The target is a bacterial FeoA domain protein.

Target sequence: MNNNSNEKHEHMNSEEDSSSGSAFPLTFASEGQKVRIVALKGGRGFQERLISMGFNAGDEIEIVQSRQQGSVLVASEGGRYILGGGMAQKIMVVQI

Starting binder: PLSREELKRLIAEGYREAYGPDVRYVGDDDFDEDLLRDVRAFRRAAREARRLERAGRLRRAAGSPRNYRYYRAALRFLRRLRRQ

Every structure and binding effect described here is predicted by computation, not measured.

What does p.Val26Leu + p.Asp30Asn + p.Arg44Leu do to the binder? Val26, in its strand, lies against target Met53, Tyr81, Leu83 and Met87 and pairs backbones with target Ile82. Binder Asp30 has no lasting contact, and Arg44 hydrogen-bonds to target Gln69.

Prediction: The variant ranks about level, and the starting binder remains the parent sequence. Leu26 keeps valine's contacts, suggesting that this greasy patch accepts a slightly larger aliphatic group. The bond to Gln69 disappears, along with hydrogen bonds to target Ser71 and Arg49.

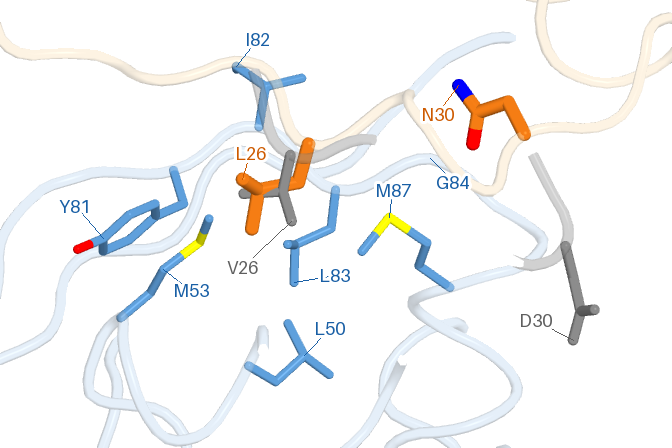
p.Val26Leu and p.Asp30Asn near target Met53, Tyr81, Leu83 and Met87, with old side chains gray, new ones orange and target residues blue. In every panel, a dashed line is a polar contact in that particular model; the discussion ignores those that don't recur across predictions.

How does p.Tyr15Asn + p.Tyr19Phe + p.Val23Phe + p.Asn67Asp fare? Both tyrosines, in helix 1, and loop residue Val23 touch target Ile82. Tyr15 also hydrogen-bonds to target Ser71, while Tyr19 and Asn67 bond to target Arg67.

Prediction: It ranks worse, with no reliable placement on the target. Reshaping the hydrophobic cover over Ile82 may be responsible, but no mutation is isolated.

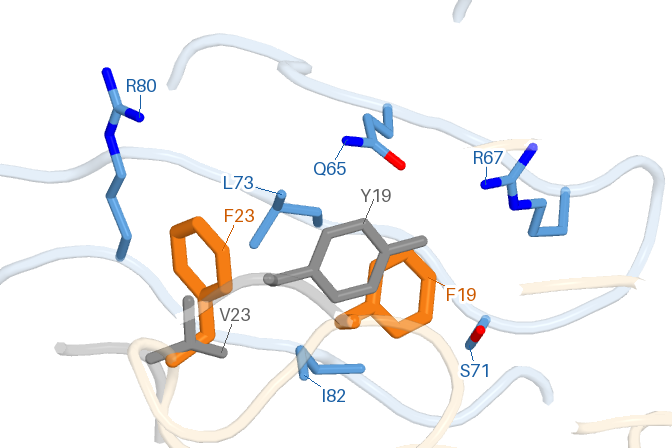
p.Tyr19Phe and p.Val23Phe with target Arg67, Leu73, Arg80 and Ile82.

What follows from p.Tyr25His alone? The binder's Tyr25 sits in the strand, against target Ile82.

Prediction: Computed binding goes down. Histidine still reaches Ile82, but hydrogen bonds to target Arg49 and Ser71 are lost elsewhere. A smaller, more polar ring probably makes a poorer partner for isoleucine.

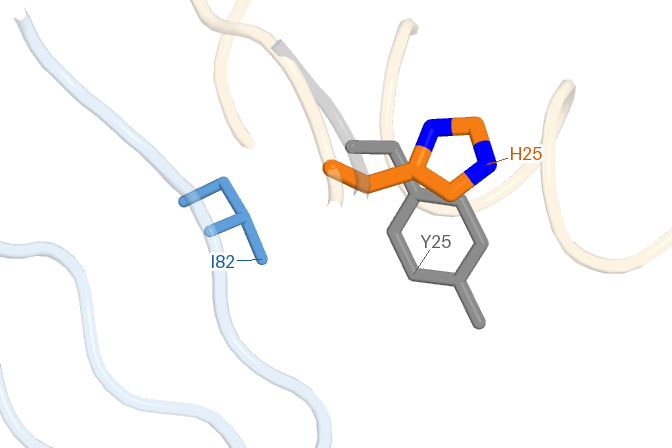
p.Tyr25His beside target Ile82.

Where does p.Asp22Pro + p.Asp28Glu + p.Arg44Ala rank? The binder's two loop aspartates form salt bridges with target Arg80 and Arg49, respectively, and Arg44 bonds to target Gln69.

Prediction: Far lower, and its position on the target is uncertain. Arg44 has already been replaced without an overall cost, so suspicion falls on the loops, where proline removes a charge and restricts the backbone.

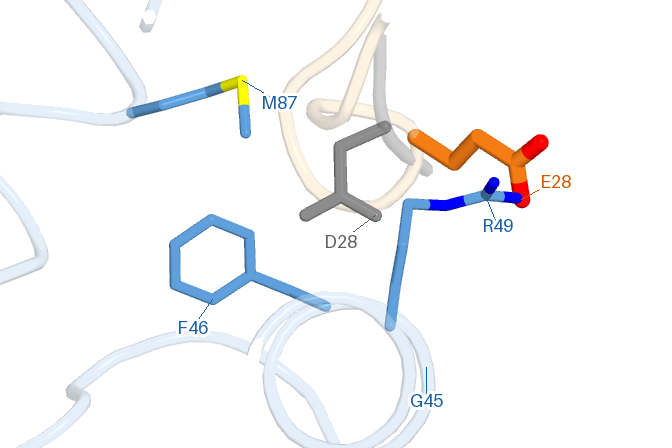
p.Asp28Glu near target Phe46, Arg49 and Met87, with the variant laid onto the parent's pose.

What comes of p.Asp28Asn + p.Asp38Glu + p.Tyr70Leu? Besides its bridge to target Arg49, Asp28 touches target Met87. Asp38, in helix 2, hydrogen-bonds to target Ser71, and Tyr70, in helix 4, leans on target Arg67.

Prediction: The modelled interaction gets stronger, and this becomes the parent sequence. Asn28 keeps Met87 but gives up the bridge, Glu38 keeps Ser71, and Leu70 only grazes Arg67. Binder Arg37 gains contact with target Gln69. These contacts do not explain the gain, though they suggest that position 28 can do without a charge.

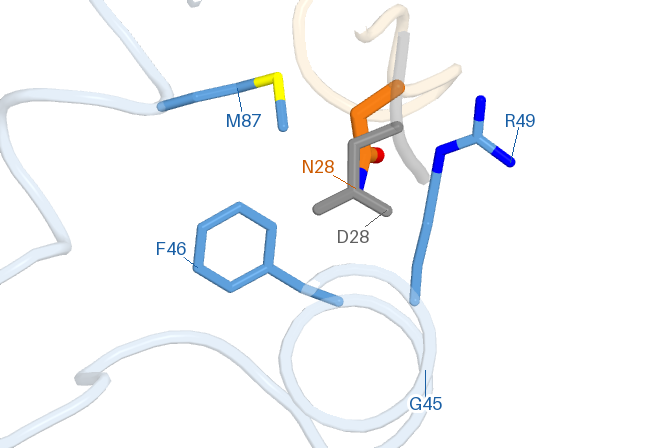
p.Asp28Asn with target Gly45, Phe46, Arg49 and Met87.

What about p.Ala41Thr? The binder's Ala41, in helix 2, just brushes target Gln69.

Prediction: The design ranks lower. Thr41 finds no lasting partner, and the binder loses contacts with target Phe46, Gln69 and Ser71. Threonine branches close to the backbone, which suits helices poorly and may unsettle this one.

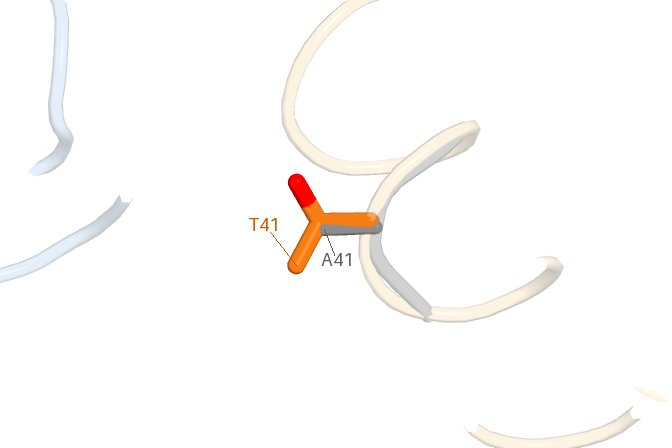
p.Ala41Thr, with the parent laid onto the variant's pose and no target residue near enough to draw.

How does the binder respond to p.Gly20Leu + p.Val23Ile + p.Tyr25Asn + p.Arg44Tyr? Loop residue Gly20 skims target Arg80, Val23 nestles among target Leu73, Arg80 and Ile82, and Tyr25 meets Ile82. Arg44 now has no regular partner.

Prediction: Computed binding goes down sharply, leaving no trustworthy pose. A small polar residue at 25 fits the concern raised by histidine, although losing glycine's flexibility could also matter.

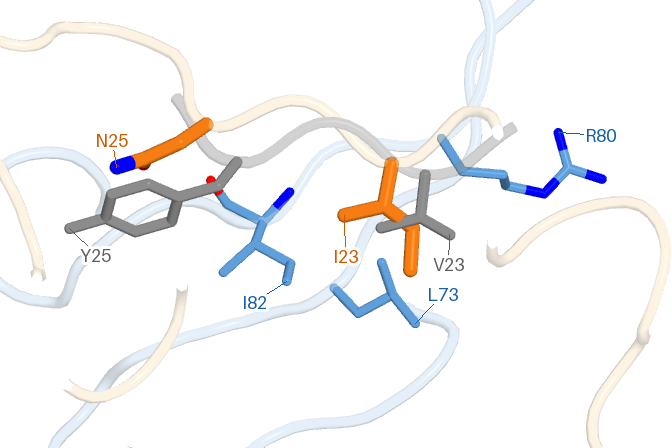
p.Val23Ile and p.Tyr25Asn with target Leu73, Arg80 and Ile82.

What is the effect of p.Gly27Pro? Gly27 follows the binder's strand and makes a backbone hydrogen bond with target Arg49.

Prediction: It ranks higher and is carried forward. Pro27 keeps the bond, while binder Phe31 loses touch with target Phe46. With no contact added, a plausible reason is that proline holds the loop in a shape suited to the target.

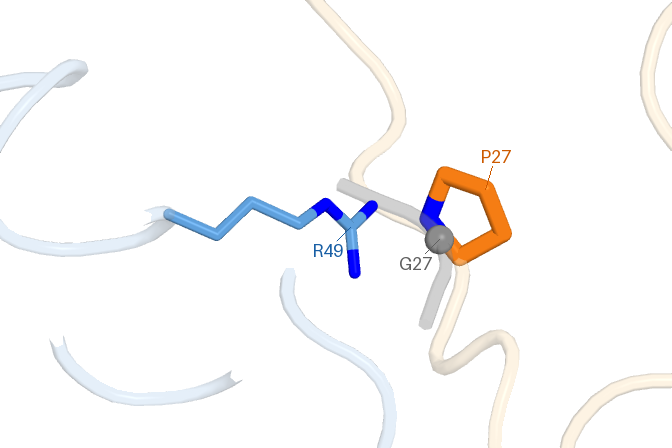
p.Gly27Pro beside target Arg49.

What happens with p.Arg37Glu + p.Glu38Asp + p.Ala41Phe + p.Arg83Ala? In the binder's helix 2, Arg37 grazes target Gln69, Ala41 now rests against it, and Glu38 bonds to target Ser71. Arg83 has no stable contact.

Prediction: Computed binding goes up, giving a new parent sequence. Phe41 lies against target Arg67, the restored Asp38 holds Ser71, and Glu37 brushes target Gly70. Binder Arg66 gains a salt bridge with target Glu31. An aromatic ring and a more acidic helix could both suit Arg67, but their shares cannot be separated.

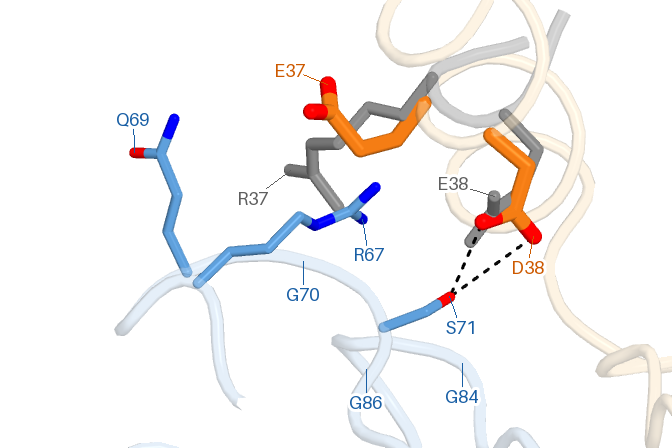
p.Glu38Asp and p.Arg37Glu near target Arg67, Gln69, Gly70 and Ser71.

How does p.Tyr15Val + p.Arg24Asn + p.Pro27Asp + p.Arg66Gln compare? Tyr15 covers target Ile82, and Arg24 pairs backbones with target Arg80 and Ile82 while touching Tyr81. Pro27 bonds to target Arg49, and Arg66 engages target Glu31 and Gln65.

Prediction: It ranks far worse. The backbone bonds at 24 and 27 survive, but Val15 scarcely reaches Ile82. Three salt bridges vanish: binder 66 to target Glu31, binder Asp22 to target Arg80, and binder Asp29 to target Arg49. Strand pairing alone appears insufficient.

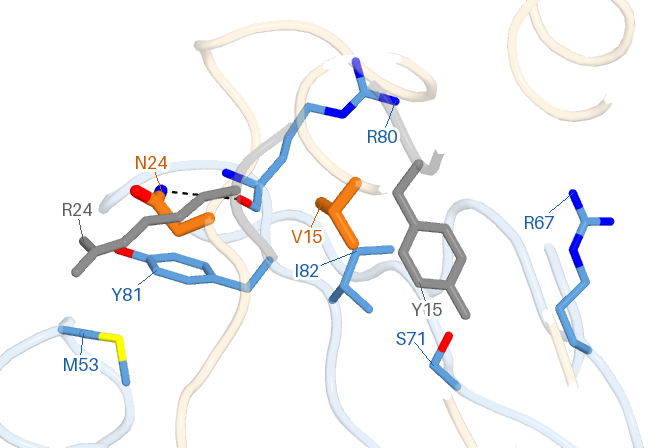
p.Arg24Asn and p.Tyr15Val with target Ser71, Arg80, Tyr81 and Ile82.

What does p.Asp22Glu + p.Tyr25Met + p.Asp34Leu + p.Phe41Gln bring? Asp22 bridges to target Arg80, Tyr25 touches target Ile82, and Phe41 meets target Arg67. Asp34, in helix 2, hydrogen-bonds to the backbone of target Gly86.

Prediction: The modelled interaction gets much weaker, and the binder shifts. Glu22 loses the bridge and Met25 hardly meets Ile82. Leu34 reaches target Phe46, Gly86, Met87 and Lys90, and Gln41 bonds to target Gly85. These gains apparently cannot offset the losses, including aspartate's bond near the start of a target helix, where negative charge is usually welcome.

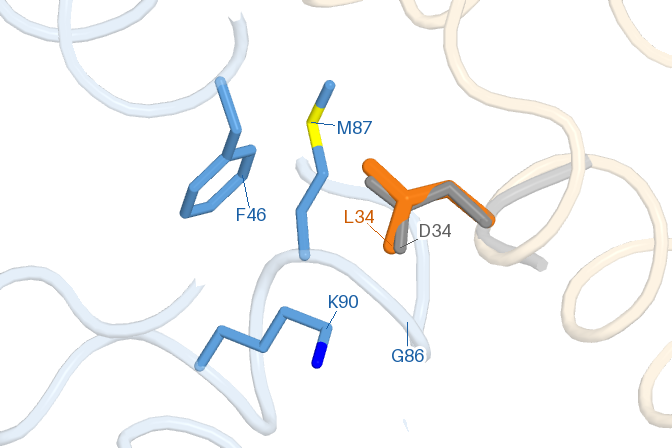
p.Asp34Leu with target Phe46, Gly86, Met87 and Lys90, the parent laid onto the variant's pose.

Where does p.Tyr19Ile + p.Asp22Pro + p.Val26Asn leave the design? Tyr19 spans target Gln65, Leu73 and Ile82, Asp22 pairs with target Arg80, and Val26 fills the patch around target Met53 and Leu83.

Prediction: It ranks much lower and docks differently. Ile19 moves to target Ser52 and Met53, Pro22 has no partner, and Asn26 only skims target Gly45 and Glu48. A polar amide probably suits the greasy patch less than valine or leucine, though two other anchors change with it.

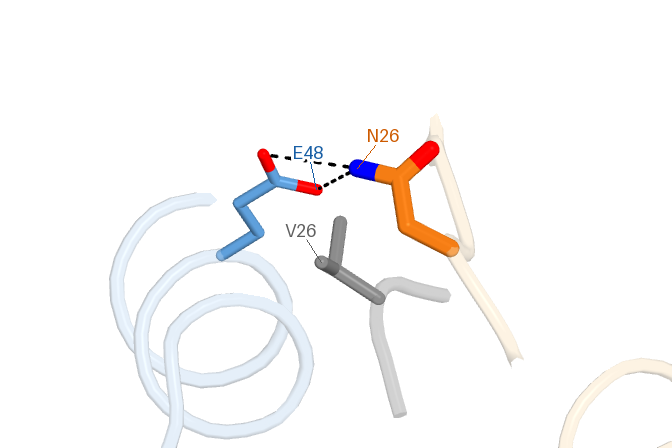
p.Val26Asn near target Glu48, with the parent laid onto the variant's pose.

What results from p.Asp22Arg + p.Arg24Leu + p.Asp38Thr? The binder's aspartates engage target Arg80 and Ser71, respectively, while Arg24 runs along the target strand beside Tyr81.

Prediction: Computed binding goes down steeply, and no dependable pose emerges. Arg22 would set a positive charge against target Arg80, so repulsion is one possible contributor.

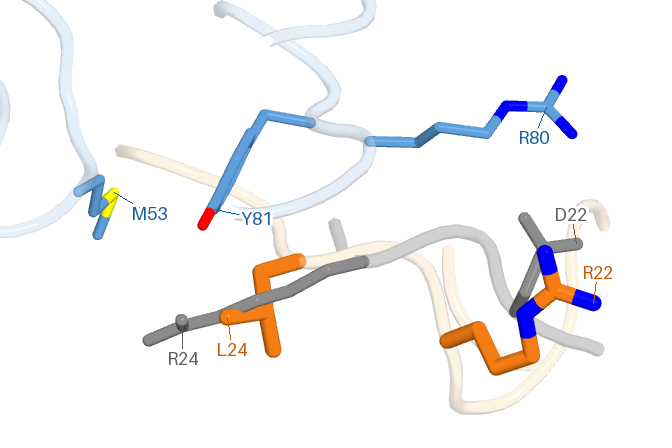
p.Arg24Leu and p.Asp22Arg with target Met53, Arg80 and Tyr81.

And p.Tyr19Met + p.Val23Trp + p.Arg24His + p.Arg66Leu? Tyr19 and Val23 share target Leu73 and Ile82, Arg24 pairs with the target strand, and Arg66 holds target Glu31 and Gln65.

Prediction: The variant ranks far worse. His24 preserves the pairing and Trp23 adds target Val64 and Tyr81. However, Met19 drops tyrosine's contacts with target Gln65 and Arg80, and Leu66 cannot form a salt bridge. Those losses, or crowding by tryptophan, may outweigh the added surface.

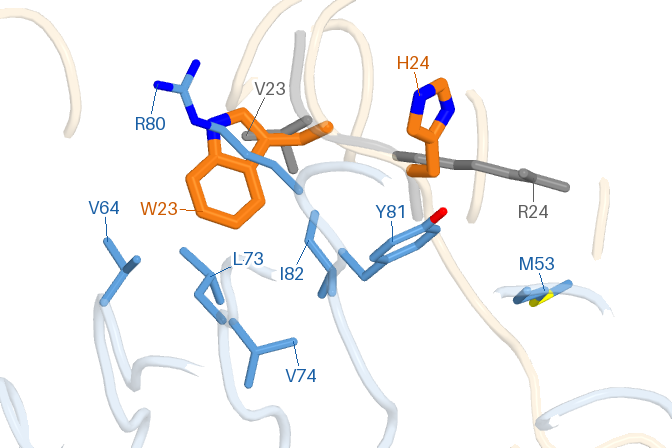
p.Val23Trp and p.Arg24His among target Val64, Leu73, Arg80, Tyr81 and Ile82.

How does p.Tyr25Leu + p.Val26Glu + p.Asp34Glu + p.Phe41Ala turn out? Tyr25 touches target Ile82, Val26 occupies the target's Met53 patch, Asp34 bonds to target Gly86, and Phe41 rests on target Arg67.

Prediction: The modelled interaction gets far weaker, with no convincing placement. Burying a charge at 26 would be costly, although the other mutations may contribute.

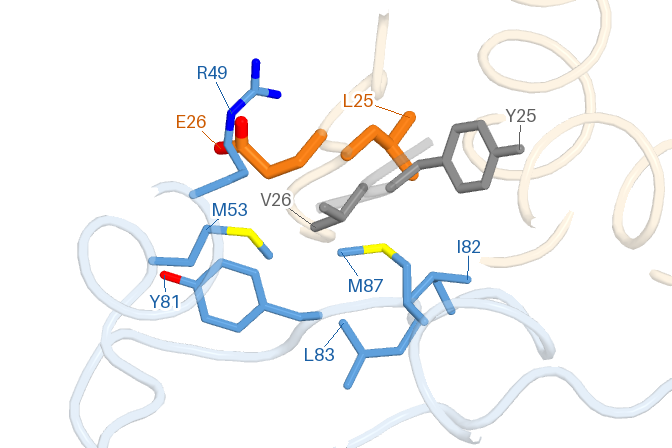
p.Val26Glu and p.Tyr25Leu with target Met53, Tyr81, Ile82, Leu83 and Met87.

What does p.Leu36Glu + p.Arg60Glu + p.Asn67Arg do? These binder residues lie in helices 2, 3 and 4, and none touches the target consistently in the parent sequence.

Prediction: It ranks better and becomes the parent sequence. The new side chains make no lasting target contact either, and binder Arg66 loses its bond to target Gln65. The contacts offer no explanation; an effect on overall charge or the binder's fold is conceivable.

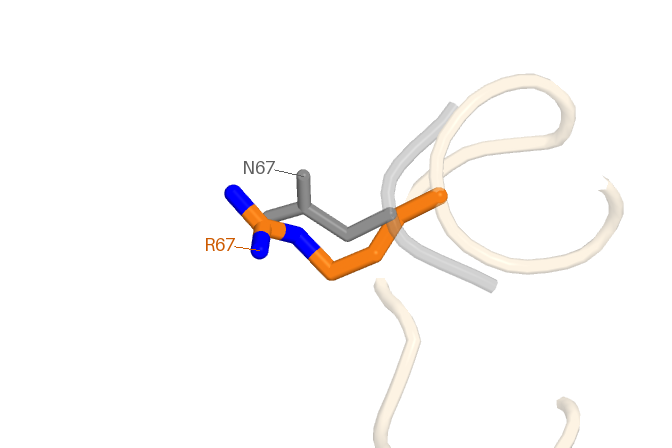
p.Asn67Arg, with no target residue near enough to draw.

What is the outcome of p.Asn28Leu? Asn28, in the binder loop after the strand, touches target Met87.

Prediction: Computed binding goes down. Leu28 adds contacts with target Phe46 and Arg49, but backbone hydrogen bonds from binder Val26 to target Gly84 and from Pro27 to Arg49 are lost. The bulkier hydrophobic group may pull the loop out of alignment.

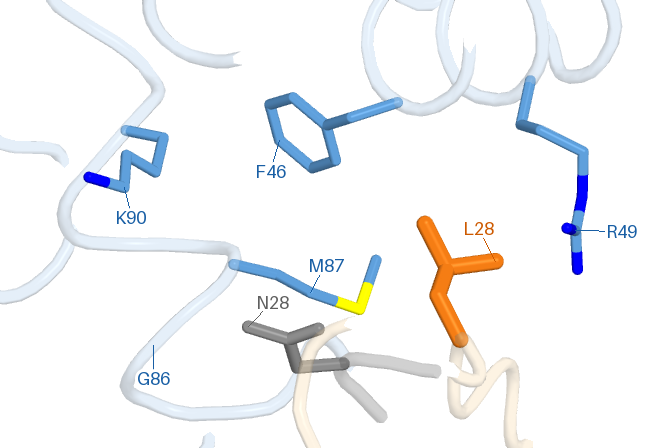
p.Asn28Leu with target Phe46, Arg49, Gly86, Met87 and Lys90.

The best design ranks far higher than the start and has a confidently predicted interface. It carries p.Gly27Pro + p.Asp28Asn + p.Leu36Glu + p.Arg37Glu + p.Ala41Phe + p.Arg60Glu + p.Asn67Arg + p.Tyr70Leu + p.Arg83Ala.

Its sequence: PLSREELKRLIAEGYREAYGPDVRYVPNDDFDEDLEEDVRFFRRAAREARRLERAGRLREAAGSPRRYRLYRAALRFLRRLRAQ

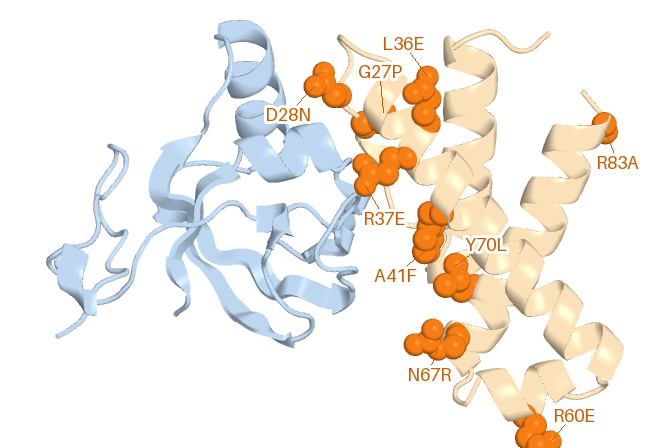
The final complex, with the target pale blue, the binder pale orange and side chains that differ from the start as orange spheres.

The predictions favor a binder whose residues 24 to 26 pair backbones with target Arg80, Ile82 and Gly84. Around that strand, binder Tyr15, Tyr19, Val23 and Tyr25 supply hydrophobic cover for target Ile82, with Tyr19 and Val23 also meeting Leu73. Position 26 takes valine or leucine against target Met53 and Leu83. In the following loop, single mutations support proline over glycine at 27 and asparagine over leucine at 28.

Acidic side chains complete the modelled interface: binder Asp22 meets target Arg80, Asp29 meets Arg49, Asp34 meets the Gly86 backbone, and Asp38 meets Arg67 and Ser71. Binder Phe41 also lies against that arginine.

The predictions argue against histidine at 25, threonine at 41 and trading backbone hydrogen bonds for extra hydrophobic contact. They also disfavor polar residues at 26, replacing Asp22 and removing the helix 1 tyrosines, though that evidence comes only from combined mutations.